Researcher: The target is the transcriptional regulatory protein pdtaR from Candidatus Aminicenantes bacterium ADurb.Bin147, possibly just one domain of it: MTEAAGRPLILIVEDEIIIAMEIQVRLESAGFAVCGLASSGEKAITLAREKNPDLVLMDITLKGPLDGLETAGRIQAEKSIPVIFLSATDDEAVLRRIREARLGLSLAKPFKEADLIAAVRVSLGL

The starting design is a 65-residue minibinder: PPFSAEELRRYRAILRLLVRMARRGEDLERVAKGFKKVFALFRRAGMAAEAERIVDEVVREERNQ

Folding the sequences together gives this model.
Amino acid sequence: MTEAAGRPLILIVEDEIIIAMEIQVRLESAGFAVCGLASSGEKAITLAREKNPDLVLMDITLKGPLDGLETAGRIQAEKSIPVIFLSATDDEAVLRRIREARLGLSLAKPFKEADLIAAVRVSLGL
Amino acid sequence: PPFSAEELRRYRAILRLLVRMARRGEDLERVAKGFKKVFALFRRAGMAAEAERIVDEVVREERNQ
Repeated sequence: MTEAAGRPLILIVEDEIIIAMEIQVRLESAGFAVCGLASSGEKAITLAREKNPDLVLMDITLKGPLDGLETAGRIQAEKSIPVIFLSATDDEAVLRRIREARLGLSLAKPFKEADLIAAVRVSLGL
Repeated sequence: PPFSAEELRRYRAILRLLVRMARRGEDLERVAKGFKKVFALFRRAGMAAEAERIVDEVVREERNQ
């Protein structure tokens, strides 16, 4: 049996499908695998439970009753999975909430591909 | 302005992902919106015919897997 442990598994939580797929293409080109594209907090929780990703990329602003911070908290209450937040805001209050809750790293949109890949590697200990 | 070779490769990959989701019946409303957005980007770049050719090629390639 060939070992395939060199491909960390990433869940992408982003409602805008083209943005999610652009991220997926870049991550796959960098040697990561994507287990799903969740469009809501509820779907993200379900996929995280079912697919057991090594990392979650989480848009802070999600449609529906759960925002990205609440969604990340619920996922992390069940499993110790690192989260990287994707933010369209430079609002210091939002960034402080992420830091104070110790939920994960954050990247401001628009982000460079190199910054995304670096954040993923850091979060995974690579 | 026309797409660079790198941009074209990326949009081809995105179109392939959209085709795969459509064939699985997943998120069909989002998939339809995704195709509309990508085709609009190709039209803006003056490459509408290329978008159609790429989708035909990708559909054929996915069927043959």

How does it sit?

Modeller: Its first helix lays A13, I14, L17, L18 and M21 against the target helix spanning I17 to V25, with binder R10 near target R26. On the second helix, R30 touches target I17 and S39, K37 and V38 meet target I18, and K37 forms a salt bridge with target E16. All structures and binding outcomes here are computed rather than measured.

Researcher: What does I14D+V31I do?

Modeller: Predicted affinity is far lower, with no reliable pose. Binder I14 rests on target M21 and E22, while V31 has no stable contact. Aspartate would shed hydrophobic surface and put an acid beside E22, though this mutant doesn't separate the swaps.

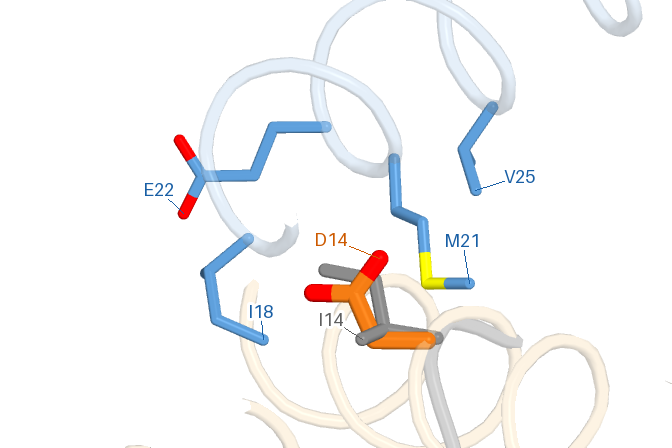
I14D overlaid on the parent's pose near target I18, M21, E22 and V25, with the old side chain gray, the new orange and target residues blue. Each close-up shows one of several predicted models, with close polar atoms joined by dashes; the text follows the consensus of the predictions, so the two can differ.

Researcher: And M21H+E26I?

Modeller: It comes out ahead in the prediction and becomes the parent, the design that later swaps build on. Binder H21 keeps methionine's contact with target M21 but loses target I17. Loop position 26 makes no lasting contact either way. These contacts don't explain the gain, and neither swap can be credited alone.

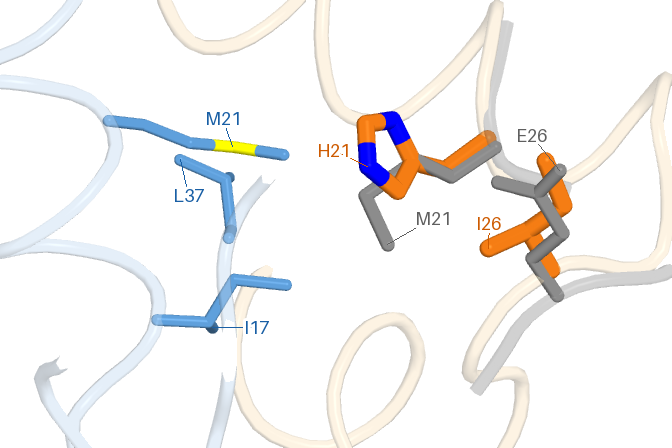
M21H+E26I, with target I17, M21 and L37.

Researcher: What about L17D+L18A+R30V?

Modeller: It is expected to be a much weaker binder, and no dependable pose emerges. In the parent, both leucines lie against target M21, and L17 also reaches Q24. Binder R30 hydrogen-bonds to the backbone of target E14, D15 and L37, which valine's side chain cannot do. Any of these losses could matter.

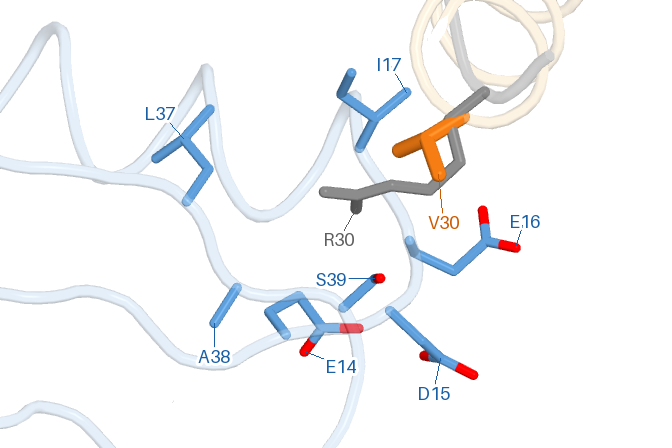
R30V overlaid on the parent's pose, with target E14, D15, I17, L37 and S39.

Researcher: How does L17G+G34S fare?

Modeller: Predicted affinity decreases sharply, leaving the pose uncertain. Glycine removes the side chain covering target M21 and Q24 and may loosen the helix. Binder G34 grazes target I17 and I18, where serine might crowd them.

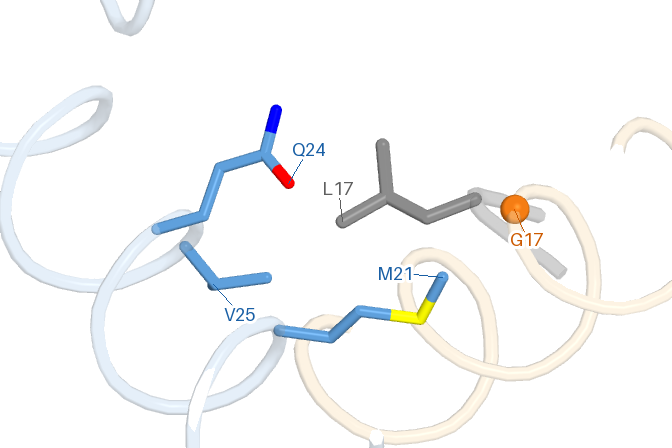
L17G, with target M21, Q24 and V25.

Researcher: What happens with H21L?

Modeller: This swap is predicted to weaken binding greatly, and the binder has no convincing placement. Histidine leans on target M21, as the original methionine does. Leucine's branched shape may fit less well, so hydrophobicity alone seems insufficient here.

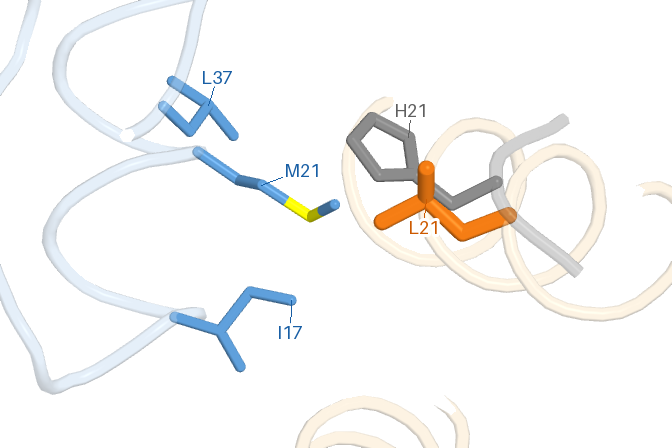
H21L, with target I17, M21 and L37.

Researcher: And Y11Q+R30H?

Modeller: It comes out behind in the prediction. Binder H30 still touches target I17, but arginine's backbone hydrogen bonds and S39 contact disappear, probably because histidine is shorter. Position 11 loses its faint contact with target E22, and binder V38 leaves target I18. A new salt bridge from binder D27 to target K43 apparently doesn't compensate.

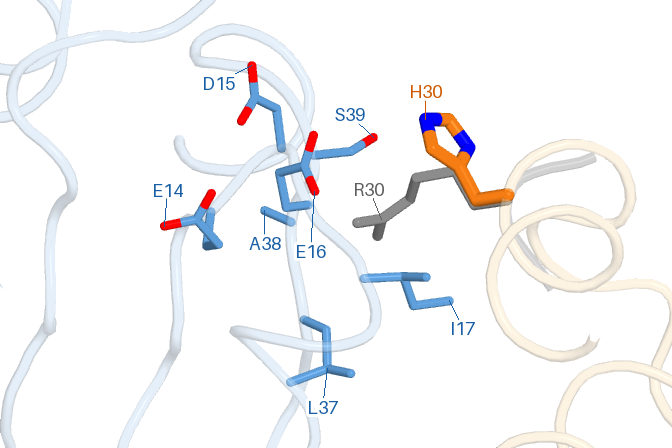
R30H, with target E14, D15, I17, L37 and S39.

Researcher: What does S4T do?

Modeller: Predicted affinity is about the same, so the parent stays. Neither serine nor threonine engages the target from this binder loop.

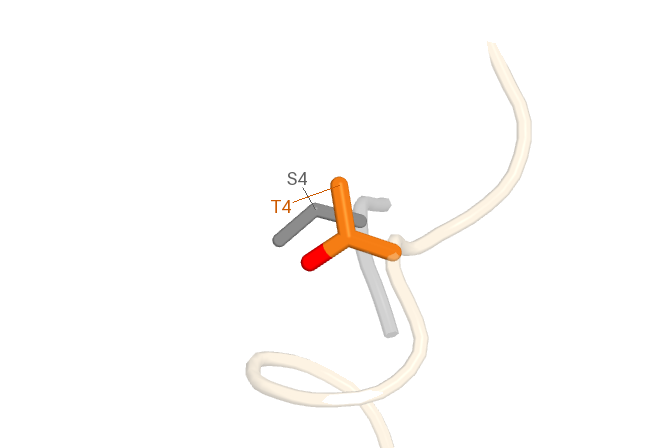
S4T, with no target residue close enough to draw.

Researcher: How about I14R?

Modeller: The mutant falls far behind in the prediction, without a trustworthy pose. Arginine could in principle pair with target E22, but it replaces isoleucine's compact, nonpolar surface against target M21. That packing seems to matter more than complementary charge.

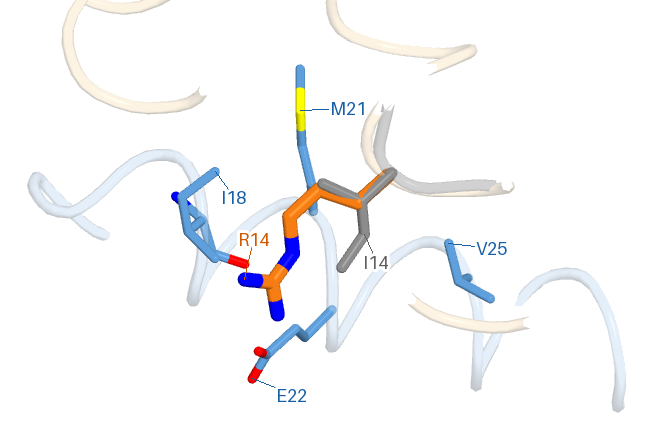
I14R overlaid on the parent's pose, with target I18, M21, E22 and V25.

Researcher: And R30A+V31P+K37N?

Modeller: Predicted affinity is much lower, and the pose is unresolved. Alanine cannot make R30's hydrogen bonds, and asparagine lacks the charge for K37's salt bridge to target E16. Binder V31 only brushes target I17, but proline could disrupt the second helix.

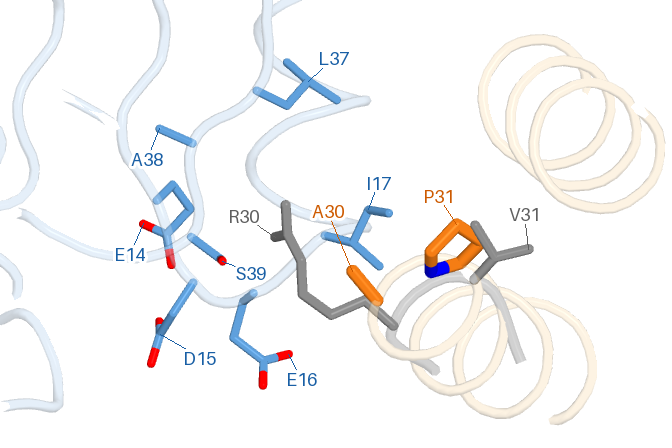
R30A and V31P overlaid on the parent's pose, with target E14, D15, E16, I17 and L37.

Researcher: What about L17G+L18F+R30K?

Modeller: A far weaker binder is expected, with no settled placement. Glycine strips away L17's contacts, and phenylalanine brings more bulk beside target M21. Lysine keeps R30's charge but lacks its forked hydrogen-bonding tip. Their separate effects are unknown.

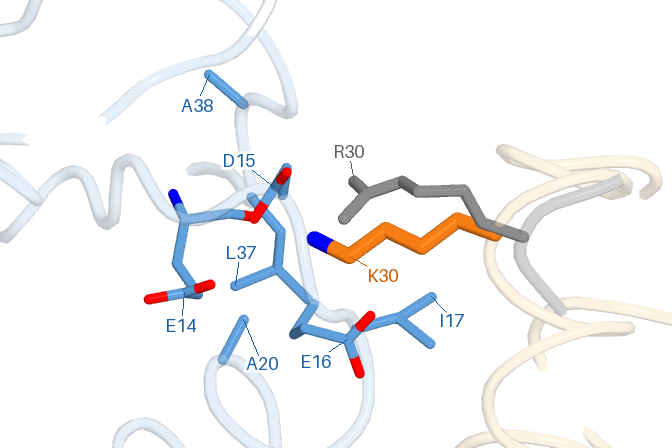
R30K overlaid on the parent's pose, with target E14, D15, I17 and L37.

Researcher: What does I14Y give?

Modeller: Predicted affinity decreases steeply, and no credible pose remains. Tyrosine's ring may be too bulky for isoleucine's place against target M21 and E22. Taken with aspartate and arginine, this suggests a preference for a compact hydrophobic side chain.

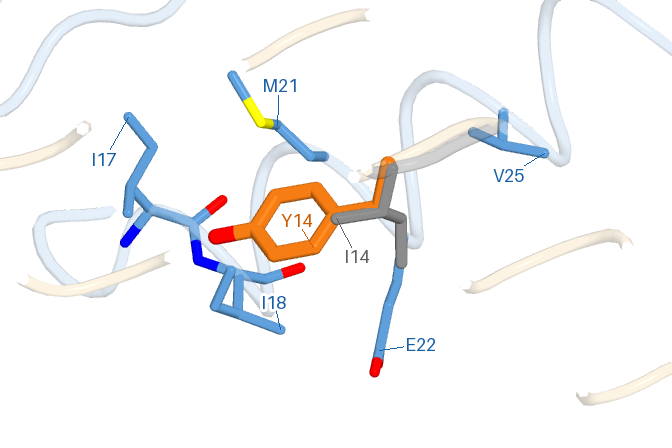
I14Y overlaid on the parent's pose, with target I18, M21, E22 and V25.

Researcher: And A32D+A48G+E50T?

Modeller: Predicted affinity is higher, making this the new parent. Binder position 32 is on the second helix, and 48 and 50 are on the third. None holds a contact with the target before or after, so the contacts leave the gain unexplained.

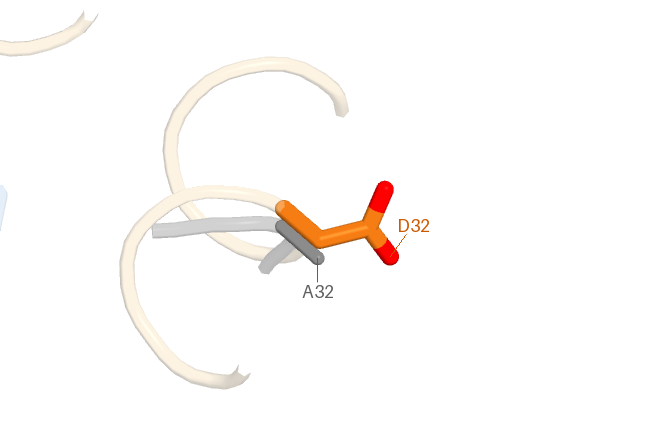
A32D, with no target residue within drawing range.

Researcher: How does L41Y fare?

Modeller: It comes out roughly level in the prediction and isn't kept. On the binder's second helix, tyrosine just reaches target I18, where leucine has no stable contact. That is probably too little to matter.

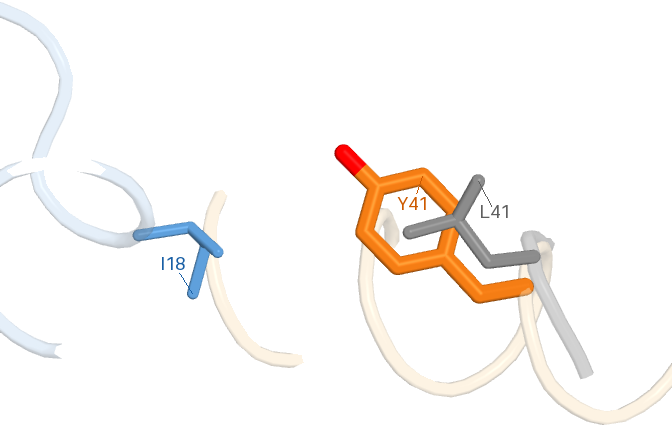
L41Y, with target I18.

Researcher: What happens with R30Y+G34H?

Modeller: The pair is predicted to weaken binding severely, with no reliable pose. Tyrosine is unlikely to reproduce R30's several bonds to the target backbone. Histidine also puts a ring where binder G34 passes close to target I17 and I18, possibly causing a clash.

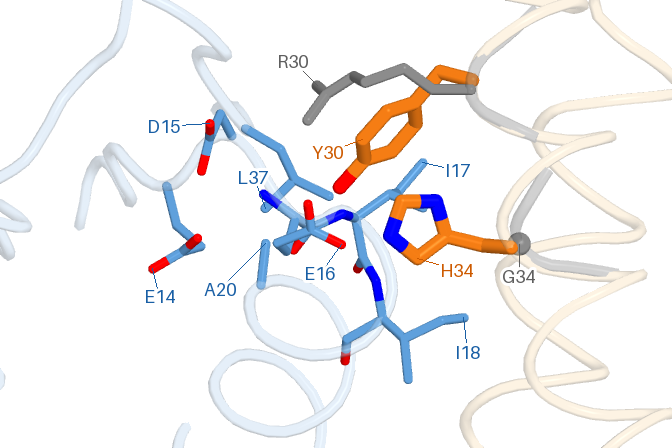
R30Y+G34H overlaid on the parent's pose, with target E14, D15, I17, I18 and L37.

Researcher: And R10L?

Modeller: Predicted affinity increases greatly, and this becomes the parent. Binder R10 sits near the like charge of target R26, whereas leucine nestles against target E22 and V25. Binder I14 also gains contact with target I18. The benefit probably combines relief from repulsion with a longer hydrophobic face on the first helix.

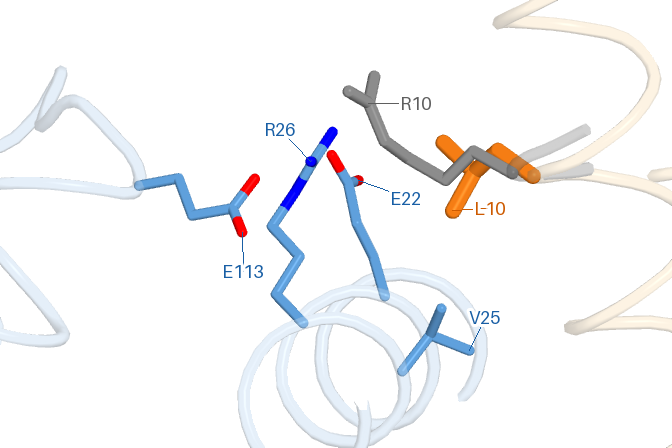
R10L, with target E22, V25, R26 and E113.

Researcher: What about L18W+H21W+K37H?

Modeller: It comes out far behind in the prediction, lacking a dependable pose. Binder L18 and H21 both touch target M21, and two tryptophans may overfill that space. Histidine, shorter than lysine and mostly neutral, is also a poor partner for target E16.

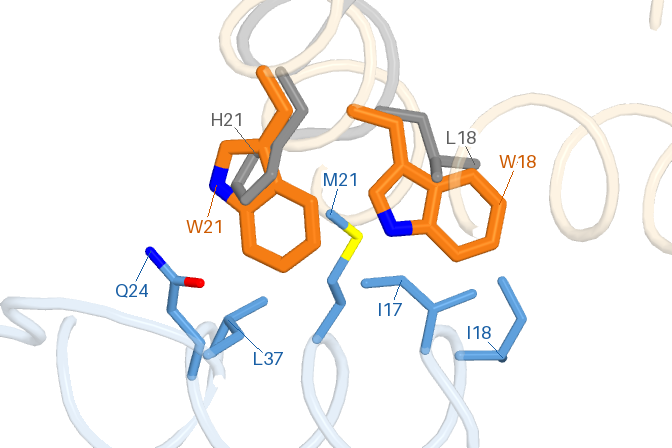
L18W and H21W overlaid on the parent's pose, with target I17, I18, M21, Q24 and L37.

Researcher: Which design is best overall?

Modeller: The one carrying R10L+M21H+E26I+A32D+A48G+E50T. It is expected to be a much stronger binder than the start, and its interface is confidently predicted: PPFSAEELRLYRAILRLLVRHARRGIDLERVDKGFKKVFALFRRAGMGATAERIVDEVVREERNQ

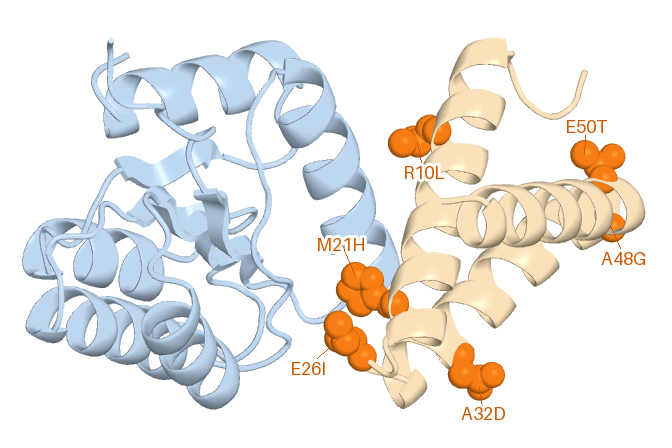
The whole final complex, with the target pale blue, the binder pale orange and side chains that differ from the start as orange spheres.

Researcher: What does this target want from a binder?

Modeller: The predictions favor a close-fitting, largely hydrophobic face over target I18, M21 and V25. Binder L10 and A13 cover V25, while I14, L17, L18 and H21 surround target M21. Single swaps support leucine over arginine at 10, isoleucine over arginine or tyrosine at 14, and histidine over leucine at 21.

On the binder's second helix, they favor R30 for bonding to the backbone of target E14, D15 and L37, K37 for pairing with target E16, V38 against target I18, and glycine at 34. That advice is less certain, since 17, 18, 30, 34 and 37 change only in combinations, and 13 and 38 never change.

The predictions argue against positive charge beside target R26, charged or bulky replacements for binder I14, and stripping or overfilling the side chains around target M21.